Side-chain replacements in a nanobody designed against phosphoribosylpyrophosphate synthetase

The target was a bacterial sequence annotated as phosphoribosylpyrophosphate synthetase, possibly a single domain of that protein, and the binder was a nanobody of 122 residues. All structures and binding effects described here were computed, and experiments would be needed to confirm them.

Target sequence: MSKYNYDTLSEALEDLKERGYTADFGLRPYCLECLRLQLELGAGEFEVDEVHQFKDARRPAQVSSAVYAISSNKGIKGVLVDTRGVCADSVIPEMALKLGKSHLH

Starting nanobody: QVQLQESGGGLVQAGGSLRLSCAASGSGYRIIIMGWYRQAPGKEREFVATITDDGRTNYADSVKGRFTISRDNAKNTVYLQMNSLKPEDTAVYYCAVFSVRRGGDGRVYEYWGQGTQVTVSS

Modelled complex:
């Protein structure tokens, strides 16, 4: 049995919040950024604990969004939401590798 | 719980300097980020400066080059050295702390001080 399985993006976000992933990270070319905390994490400062992918109901064969459960070397946990794959095209190789995006060209 | 005590505010003439202090007390937490925010009358609270437990700093553009944030991890105390003060720096300055519980699940907890008034006269 998969440890965590979610039907929707919202379900995943609520459960991750309950499990301590309360920071909201945005993706920058060289780092993750949490604006509320004024915190930046370079590729060597976080790990991806979980990735959950969700398909658009209009096209079942393609992933339309993903949520990443992030743990940092500072003990802070949070989420990164990638809607429509836009984040994949805007990062340096070290970040892409860390997020498991080596296949995104 | 983390409790915060700010000090060091007051009245100063334009061009002058002040040093704010904020001591954090409490047990069971590891304090990751400490910082300063300010609120002028009729305005929203705005970011001023933060510092991480390993010494990385961020500043609002409006204070870069004039304000310096520092911290003493042994005392869980954060400082804001404010130089070249301007009338537009007049505000209530709030200390903020972001922490995790020792042995916890990585959830971030935030704590705010009661504020200290800084008034810069022309």
């Amino acid at each position: 049995m998969s440890k965590y399985n979610y039907d929707t993006l919202s379900e995943a976000l609520e459960d991750l919040k309950e499990r301590g992933y309360t920071a909201d990270f945005g993706l920058r070319p060289y780092c993750l950024e949490c604006l509320r905390l004024q915190l930046e994490l370079g590729a060597g400062e976080f790990e991806v604990d979980e990735v959950h992918q969700f398909k658009d109901a209009r096209r079942p064969a393609q992933v339309s969004s993903a949520v990443y459960a992030i743990s940092s070397n500072k003990g802070i946990k949070g989420v990164l939401v990638d809607t429509r794959g836009v984040c994949a095209d805007s990062v340096i190789p070290e970040m892409a590798l860390k997020l498991g995006k080596s296949h995104l060209h | 719980q983390v409790q915060l005590q700010e000090s060091g505010g007051g009245l100063v003439q334009a061009g002058g300097s002040l040093r704010l202090s904020c001591a954090a007390s409490g047990s069971g937490y590891r304090i990751i980020i400490m910082g300063w925010y300010r609120q002028a009358p009729g305005k929203e609270r705005e970011f001023v400066a933060t510092i991480t437990d390993d010494g990385r700093t961020n500043y609002a553009d409006s204070v870069k080059g004039r304000f310096t944030i520092s911290r003493d991890n042994a005392k869980n105390t954060v400082y804001l050295q404010m130089n070249s003060l301007k009338p537009e720096d007049t505000a209530v300055y709030y200390c903020a702390v972001f922490s995790v519980r020792r042995g916890g699940d990585g959830r971030v907890y935030e704590y705010w001080g009661q504020g200290t008034q800084v008034t810069v006269s022309s």

Residues were numbered sequentially along each chain, without an antibody numbering scheme. The site combined hydrophobic side chains (target L37, L39 and I76), charged ones (R36, E45 and K74) and exposed backbone around K17, E18, T22 and K77. In the starting model, the binder's CDR1 lay against target L37, L39, K74 and I76, CDR2 met Q38, E40, E45 and K74, and CDR3 stretched from R36 to the exposed backbone. Each design was made from the best one so far, termed the current lead, and compared with it. The starting nanobody was the first lead.

1. D105E, in CDR3, greatly reduced predicted binding. Binder D105 had hydrogen-bonded to target K77 through its backbone, whereas the variant could not be placed on the target with confidence. Glutamate keeps both that backbone and the negative charge, so the known contact did not explain the loss.

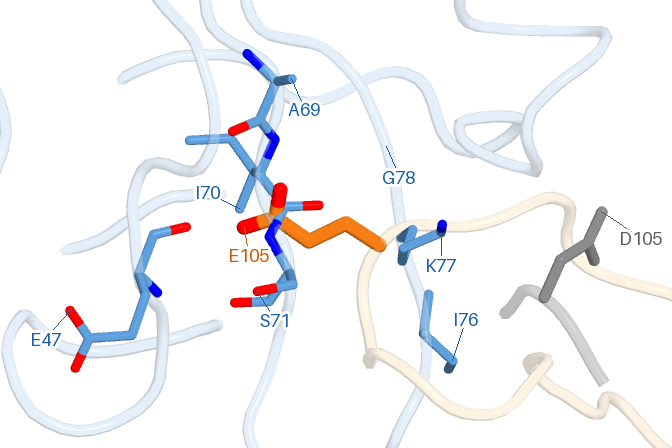
D105E overlaid on the earlier pose near target I76, K77 and G78, with the old side chain gray, the new one orange and target residues blue. The close-ups each come from a single predicted structure, whose polar contacts are dashed; the discussion ignores those that don't recur across predictions.

2. T50Q and R56E, both in CDR2, were together predicted to be very harmful. Binder T50 had rested against target Q38, while R56 had formed a salt bridge with E45 and a hydrogen bond to the E40 backbone. No reliable complex emerged. A glutamate facing E45 would plausibly turn attraction into repulsion, although the longer side chain at 50 may also have contributed.

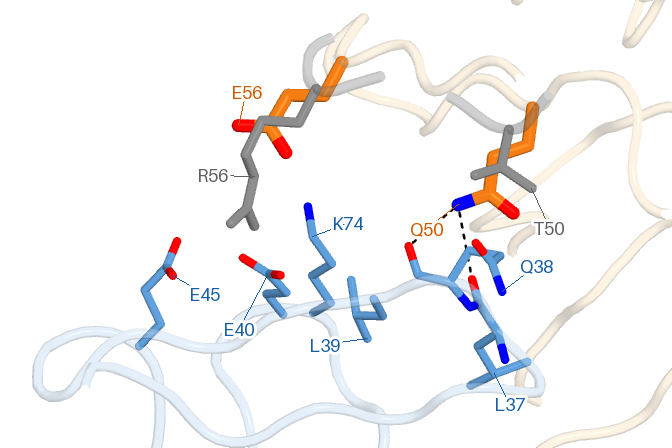
T50Q and R56E beside target Q38, E40, E45 and K74.

3. The design carrying D53G, D54K and G106L was far inferior by the score, and its binding mode was uncertain. Both CDR2 aspartates had paired with target K74, and binder G106 in CDR3 had made a backbone-to-backbone hydrogen bond with K77. Removing one acid, reversing the charge of the other and enlarging the glycine could each have been costly.

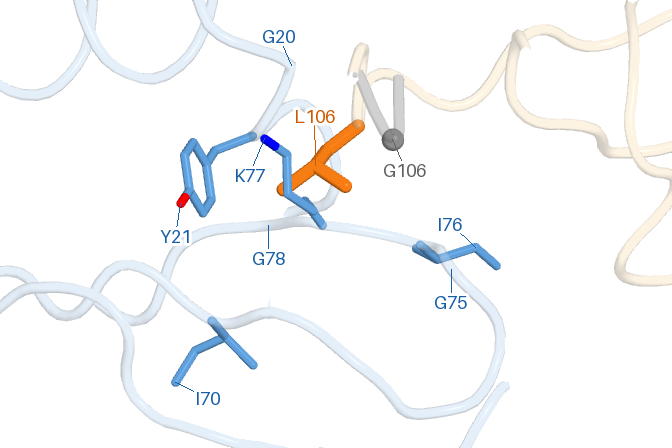
G106L overlaid on the earlier pose near target Y21, I76 and K77.

4. With V100L in CDR3, predicted binding was much weaker. The binder's valine had packed against target I76, but the leucine variant had no well-defined pose. Since both residues are hydrophobic, the difficulty probably lay in leucine's longer reach or different branching.

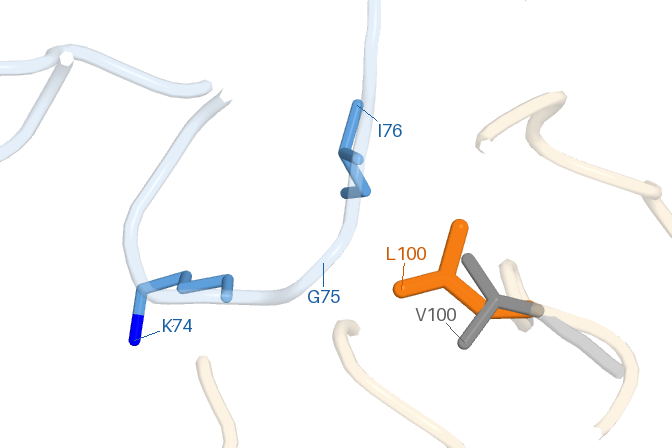
V100L overlaid on the earlier pose beside target K74, G75 and I76.

5. D54Y sharply reduced predicted binding and left the nanobody's position unresolved. Binder D54 had formed a salt bridge with target K74, which a neutral tyrosine cannot supply. The result suggested a need for a small acidic residue here, though lost charge and added bulk could not be distinguished.

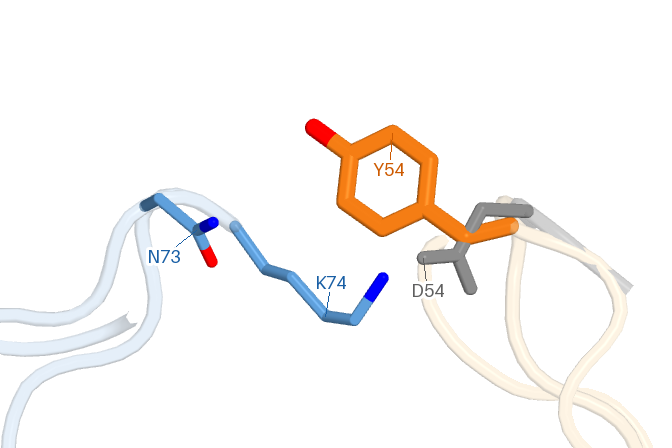
D54Y overlaid on the earlier pose beside target N73 and K74.

6. D105N was predicted to be strongly harmful, and no dependable complex was obtained. Asparagine nearly matches aspartate in size but lacks its charge. The backbone bond to target K77 accounted for neither this result nor that of D105E; the aspartate may have helped to shape the binder's loop.

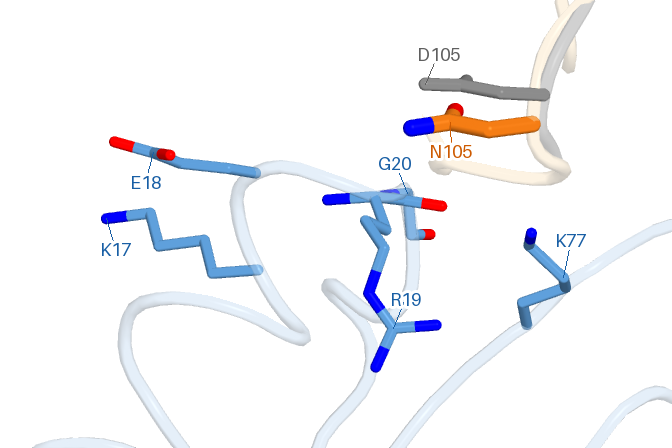
D105N overlaid on the earlier pose near target E18, R19, G20 and K77.

7. Combining D54E with R56K made predicted binding far weaker. Both charges were preserved, yet the variant gave no trustworthy pose in which to recover the salt bridges to target K74 and E45 or the bond to the E40 backbone. Geometry therefore seemed to matter at one or both positions: glutamate reaches farther than aspartate, and lysine lacks arginine's broad hydrogen-bonding group.

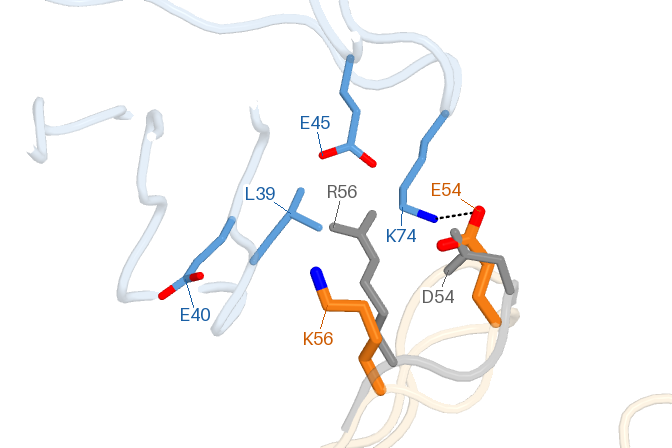
D54E and R56K beside target E40, E45 and K74.

8. R107L, in CDR3, was markedly inferior by the score. The binder's arginine had hydrogen-bonded to the backbone of target K17 and E18, both helical residues, and had leaned on T22. The variant could not be docked convincingly. Leucine's side chain donates no hydrogen bonds, which probably left it poorly suited to this polar patch.

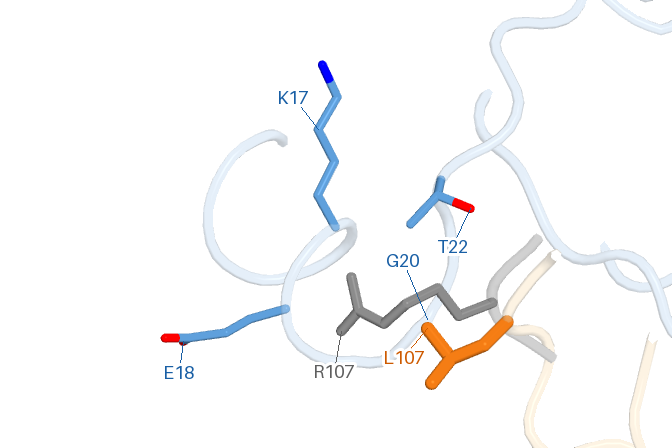
R107L beside target K17, E18, G20 and T22.

9. Predicted binding fell steeply when D54Q was paired with G106T, and the interface became indeterminate. Glutamine removed one of the binder's charged partners for target K74. Threonine put a branched side chain where glycine had brought the loop against the K77 backbone. Either could have been responsible.

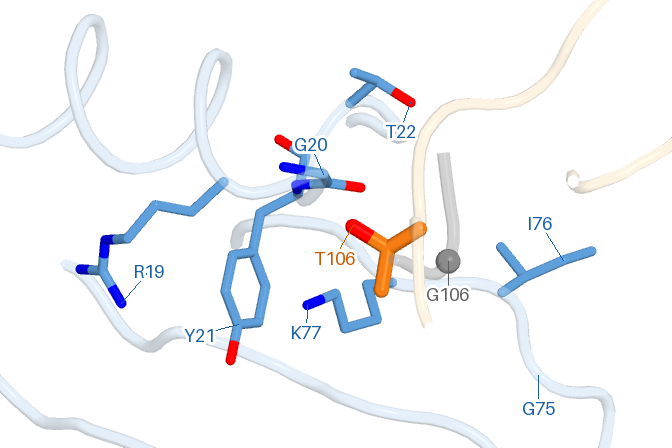
G106T overlaid on the earlier pose near target Y21, I76 and K77.

10. I33F in CDR1, together with R56Q and G106I, was predicted to be highly harmful. Binder I33 had touched target L37 and L39, R56 had engaged E40 and E45, and G106 had bonded to K77. With no credible pose for the variant, crowding at 33 or 106 could not be separated from the loss of charge at 56.

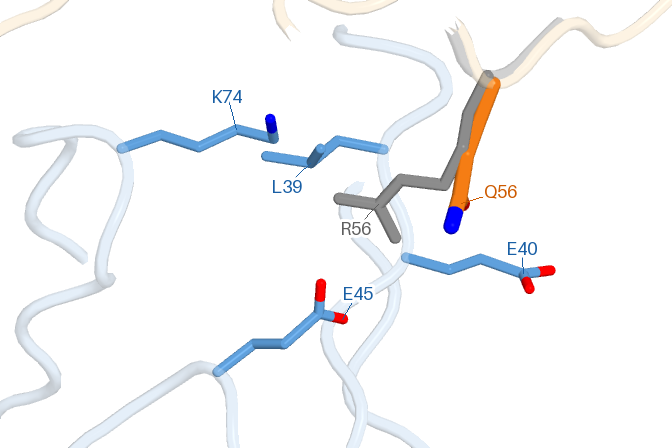
R56Q overlaid on the earlier pose beside target L39, E40, E45 and K74.

11. V100F gave much weaker predicted binding and no settled orientation on the target. Like leucine before it, phenylalanine was larger than the binder valine that had met target I76. The two results together implied that this hydrophobic contact had little room to spare.

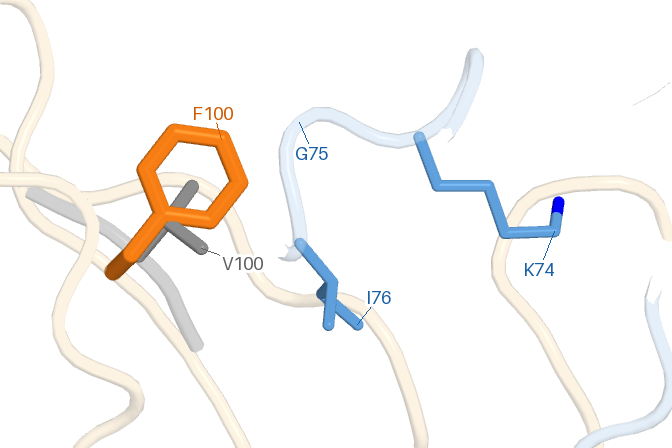
V100F overlaid on the earlier pose beside target K74, G75 and I76.

12. T52V, in CDR2, improved predicted binding. The binder's threonine had only grazed target L39 and K74, whereas valine packed against L39. Exchanging a hydroxyl for a methyl group keeps nearly the same shape, and presumably gave the leucine a more suitable nonpolar neighbour. This design became the current lead.

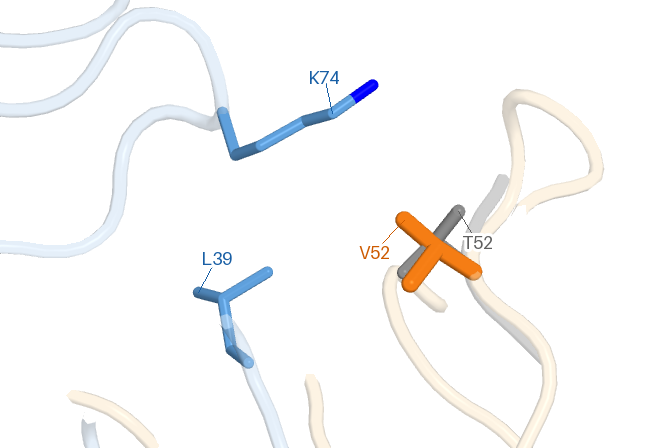
T52V beside target L39 and K74.

13. R56I was far inferior to the current lead by the score, with no reliable placement. Isoleucine could offer neither the salt bridge to target E45 nor the side-chain hydrogen bond to the E40 backbone. As the only design to alter binder R56 alone, it gave the clearest evidence that the arginine was valuable despite lying near the like-charged target K74.

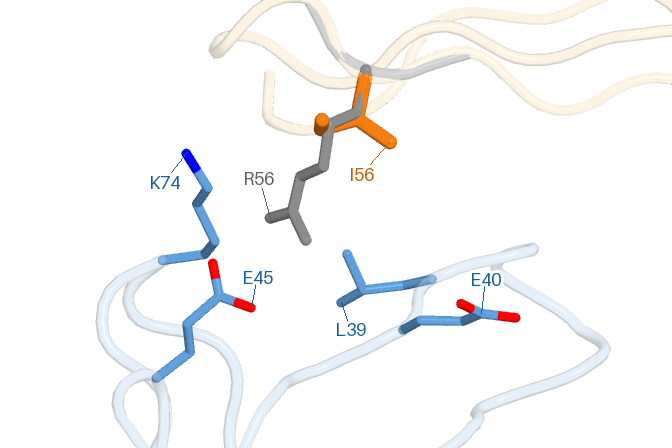
R56I overlaid on the earlier pose beside target E40, E45 and K74.

14. T50V, D53T and N58I, all in CDR2, together greatly reduced predicted binding. Binder T50 had packed against target Q38, N58 had hydrogen-bonded to its backbone, and D53 had paired with K74. The variant's pose was undetermined. Making this face less polar may have cost useful interactions, but no single replacement could be blamed.

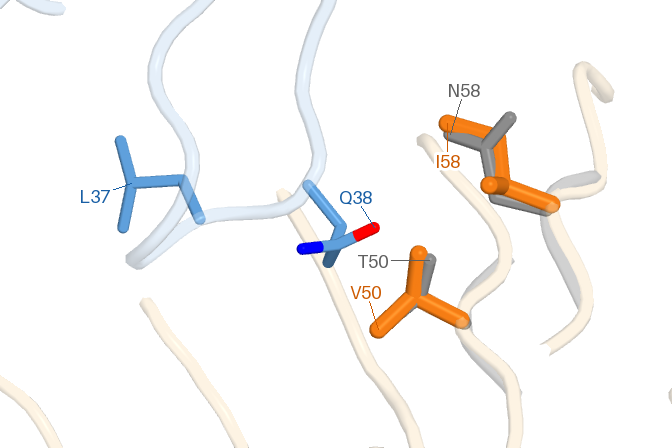
T50V and N58I overlaid on the earlier pose beside target L37 and Q38.

15. Predicted binding was much weaker with D105Q, and the complex could not be modelled with assurance. Glutamine changed both the length and the charge of the residue whose backbone had bonded to target K77. All three close relatives of aspartate had thus fared badly at this binder position, for reasons the contacts did not reveal.

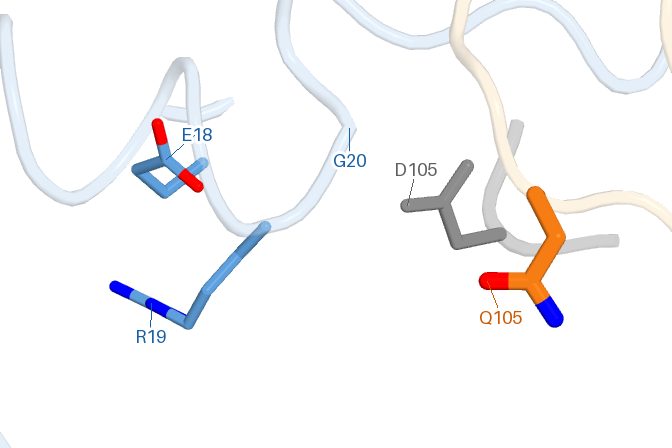
D105Q overlaid on the earlier pose near target E18, R19 and G20.

16. R30W and I32V, both in CDR1, were jointly predicted to be helpful. Binder R30 had hydrogen-bonded to the backbone of target K74, whereas tryptophan packed against that residue. The smaller V32 kept isoleucine's contacts with K74 and I76, and binder R107 gained a backbone-to-backbone bond with target G20. Removing a positive charge near the lysine, or a slight reseating of the loops, may have helped, but neither replacement was tested alone. Both joined T52V in the current lead.

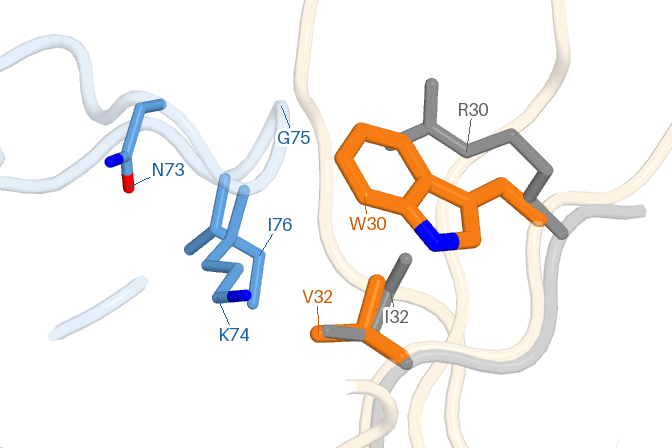
R30W and I32V beside target N73, K74, G75 and I76.

17. F98R with V100L, in CDR3, was predicted to be severely harmful and yielded no convincing complex. In the current lead, binder F98 lay against target L37, and V100 against G75 and I76. Arginine would bring a charge to a hydrophobic contact close to target R36. However, V100L alone had already caused a large predicted loss, so the effect of F98R remained unknown.

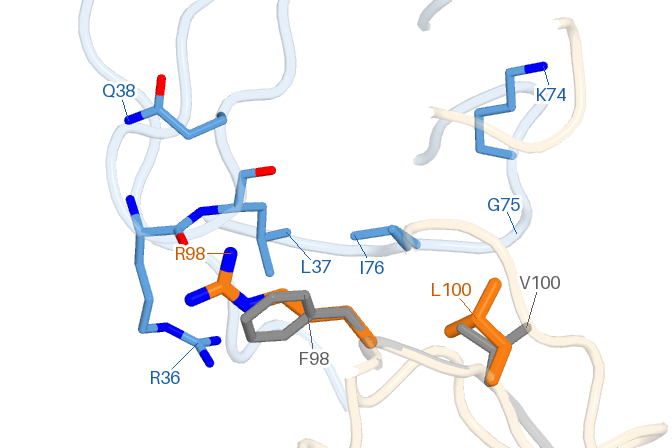
F98R and V100L overlaid on the earlier pose near target R36, L37, G75 and I76.

18. The design combining I33V, N58R and S99A was superior by the score. Binder N58 had bonded to the backbone of target Q38. Arginine instead packed along E33, Q38 and E40, formed salt bridges with both glutamates and hydrogen-bonded to Q38. V33 only brushed L37 and L39, where isoleucine had packed, although binder V52 regained a contact with L39 that had lapsed. Position 99 made no lasting target contact as either serine or alanine. The arginine's fit to the acidic patch was the likeliest source of the gain, though it was not isolated. All three replacements were carried into the current lead.

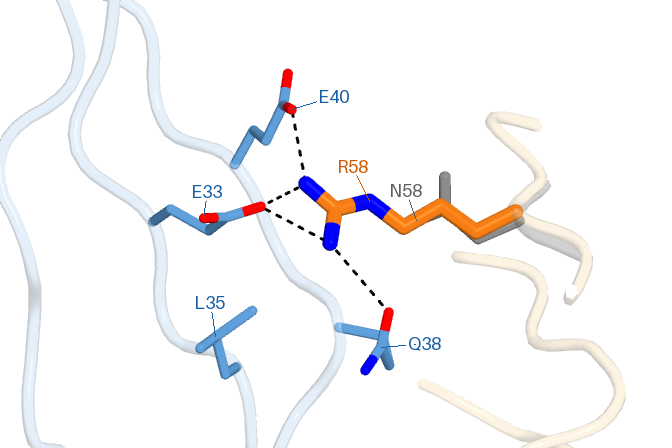
N58R beside target E33, L35, Q38 and E40.

19. G106R and E110D, in CDR3, made predicted binding far weaker and the pose uncertain. Binder G106 had bonded to the backbone of target K77, and E110 had formed a salt bridge with R36. Arginine may have crowded the backbone pairing, or the shorter aspartate may have fallen short of its partner.

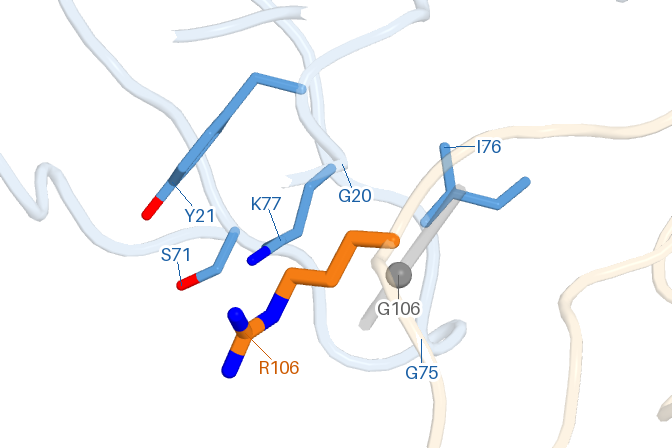
G106R overlaid on the earlier pose near target Y21, I76 and K77.

The best design overall was design 18, which carried R30W, I32V, I33V, T52V, N58R and S99A. Its predicted binding was far stronger than that of the starting nanobody, and its interface was modelled with confidence. The contact between binder W30 and target K74 did not persist in this model, which left the tryptophan's role uncertain.

Final nanobody: QVQLQESGGGLVQAGGSLRLSCAASGSGYWIVVMGWYRQAPGKEREFVATIVDDGRTRYADSVKGRFTISRDNAKNTVYLQMNSLKPEDTAVYYCAVFAVRRGGDGRVYEYWGQGTQVTVSS

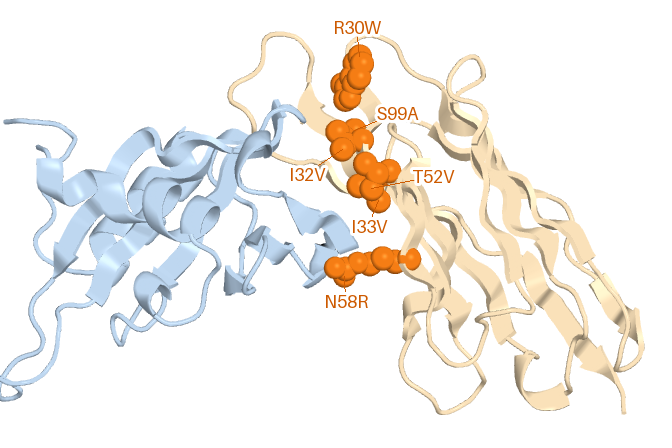
The final complex, with the target pale blue, the binder pale orange and side chains that differ from the start shown as orange spheres.

Overall, the predictions favored a binder with closely fitted nonpolar residues at the hydrophobic part of the site and complementary charges around it. Valines at binder positions 32 and 100 met target I76, V52 met L39, F98 met L37, and V108 touched both L37 and I76. Among these, the single replacements supported a small nonpolar side chain at 52 and argued against enlarging 100. Binder F47 and T50 covered target Q38.

On the polar surface, the predictions favored arginines at binder positions 56 and 58 facing target E33, E40 and E45. The best model also kept aspartates at 53 and 54 for K74, even though D54 lay near the acidic E45, and glutamate at 110 for R36. In CDR3, D105 and R107 were best left intact, with the loop hydrogen-bonded to target K17, E18, G20, T22 and K77. Glycine at 106 also appeared worth keeping, although it was only ever replaced in combination. The changes to avoid, by these predictions, were added bulk at 100, hydrophobic residues in place of D54, R56 or R107, and even conservative replacements of D105.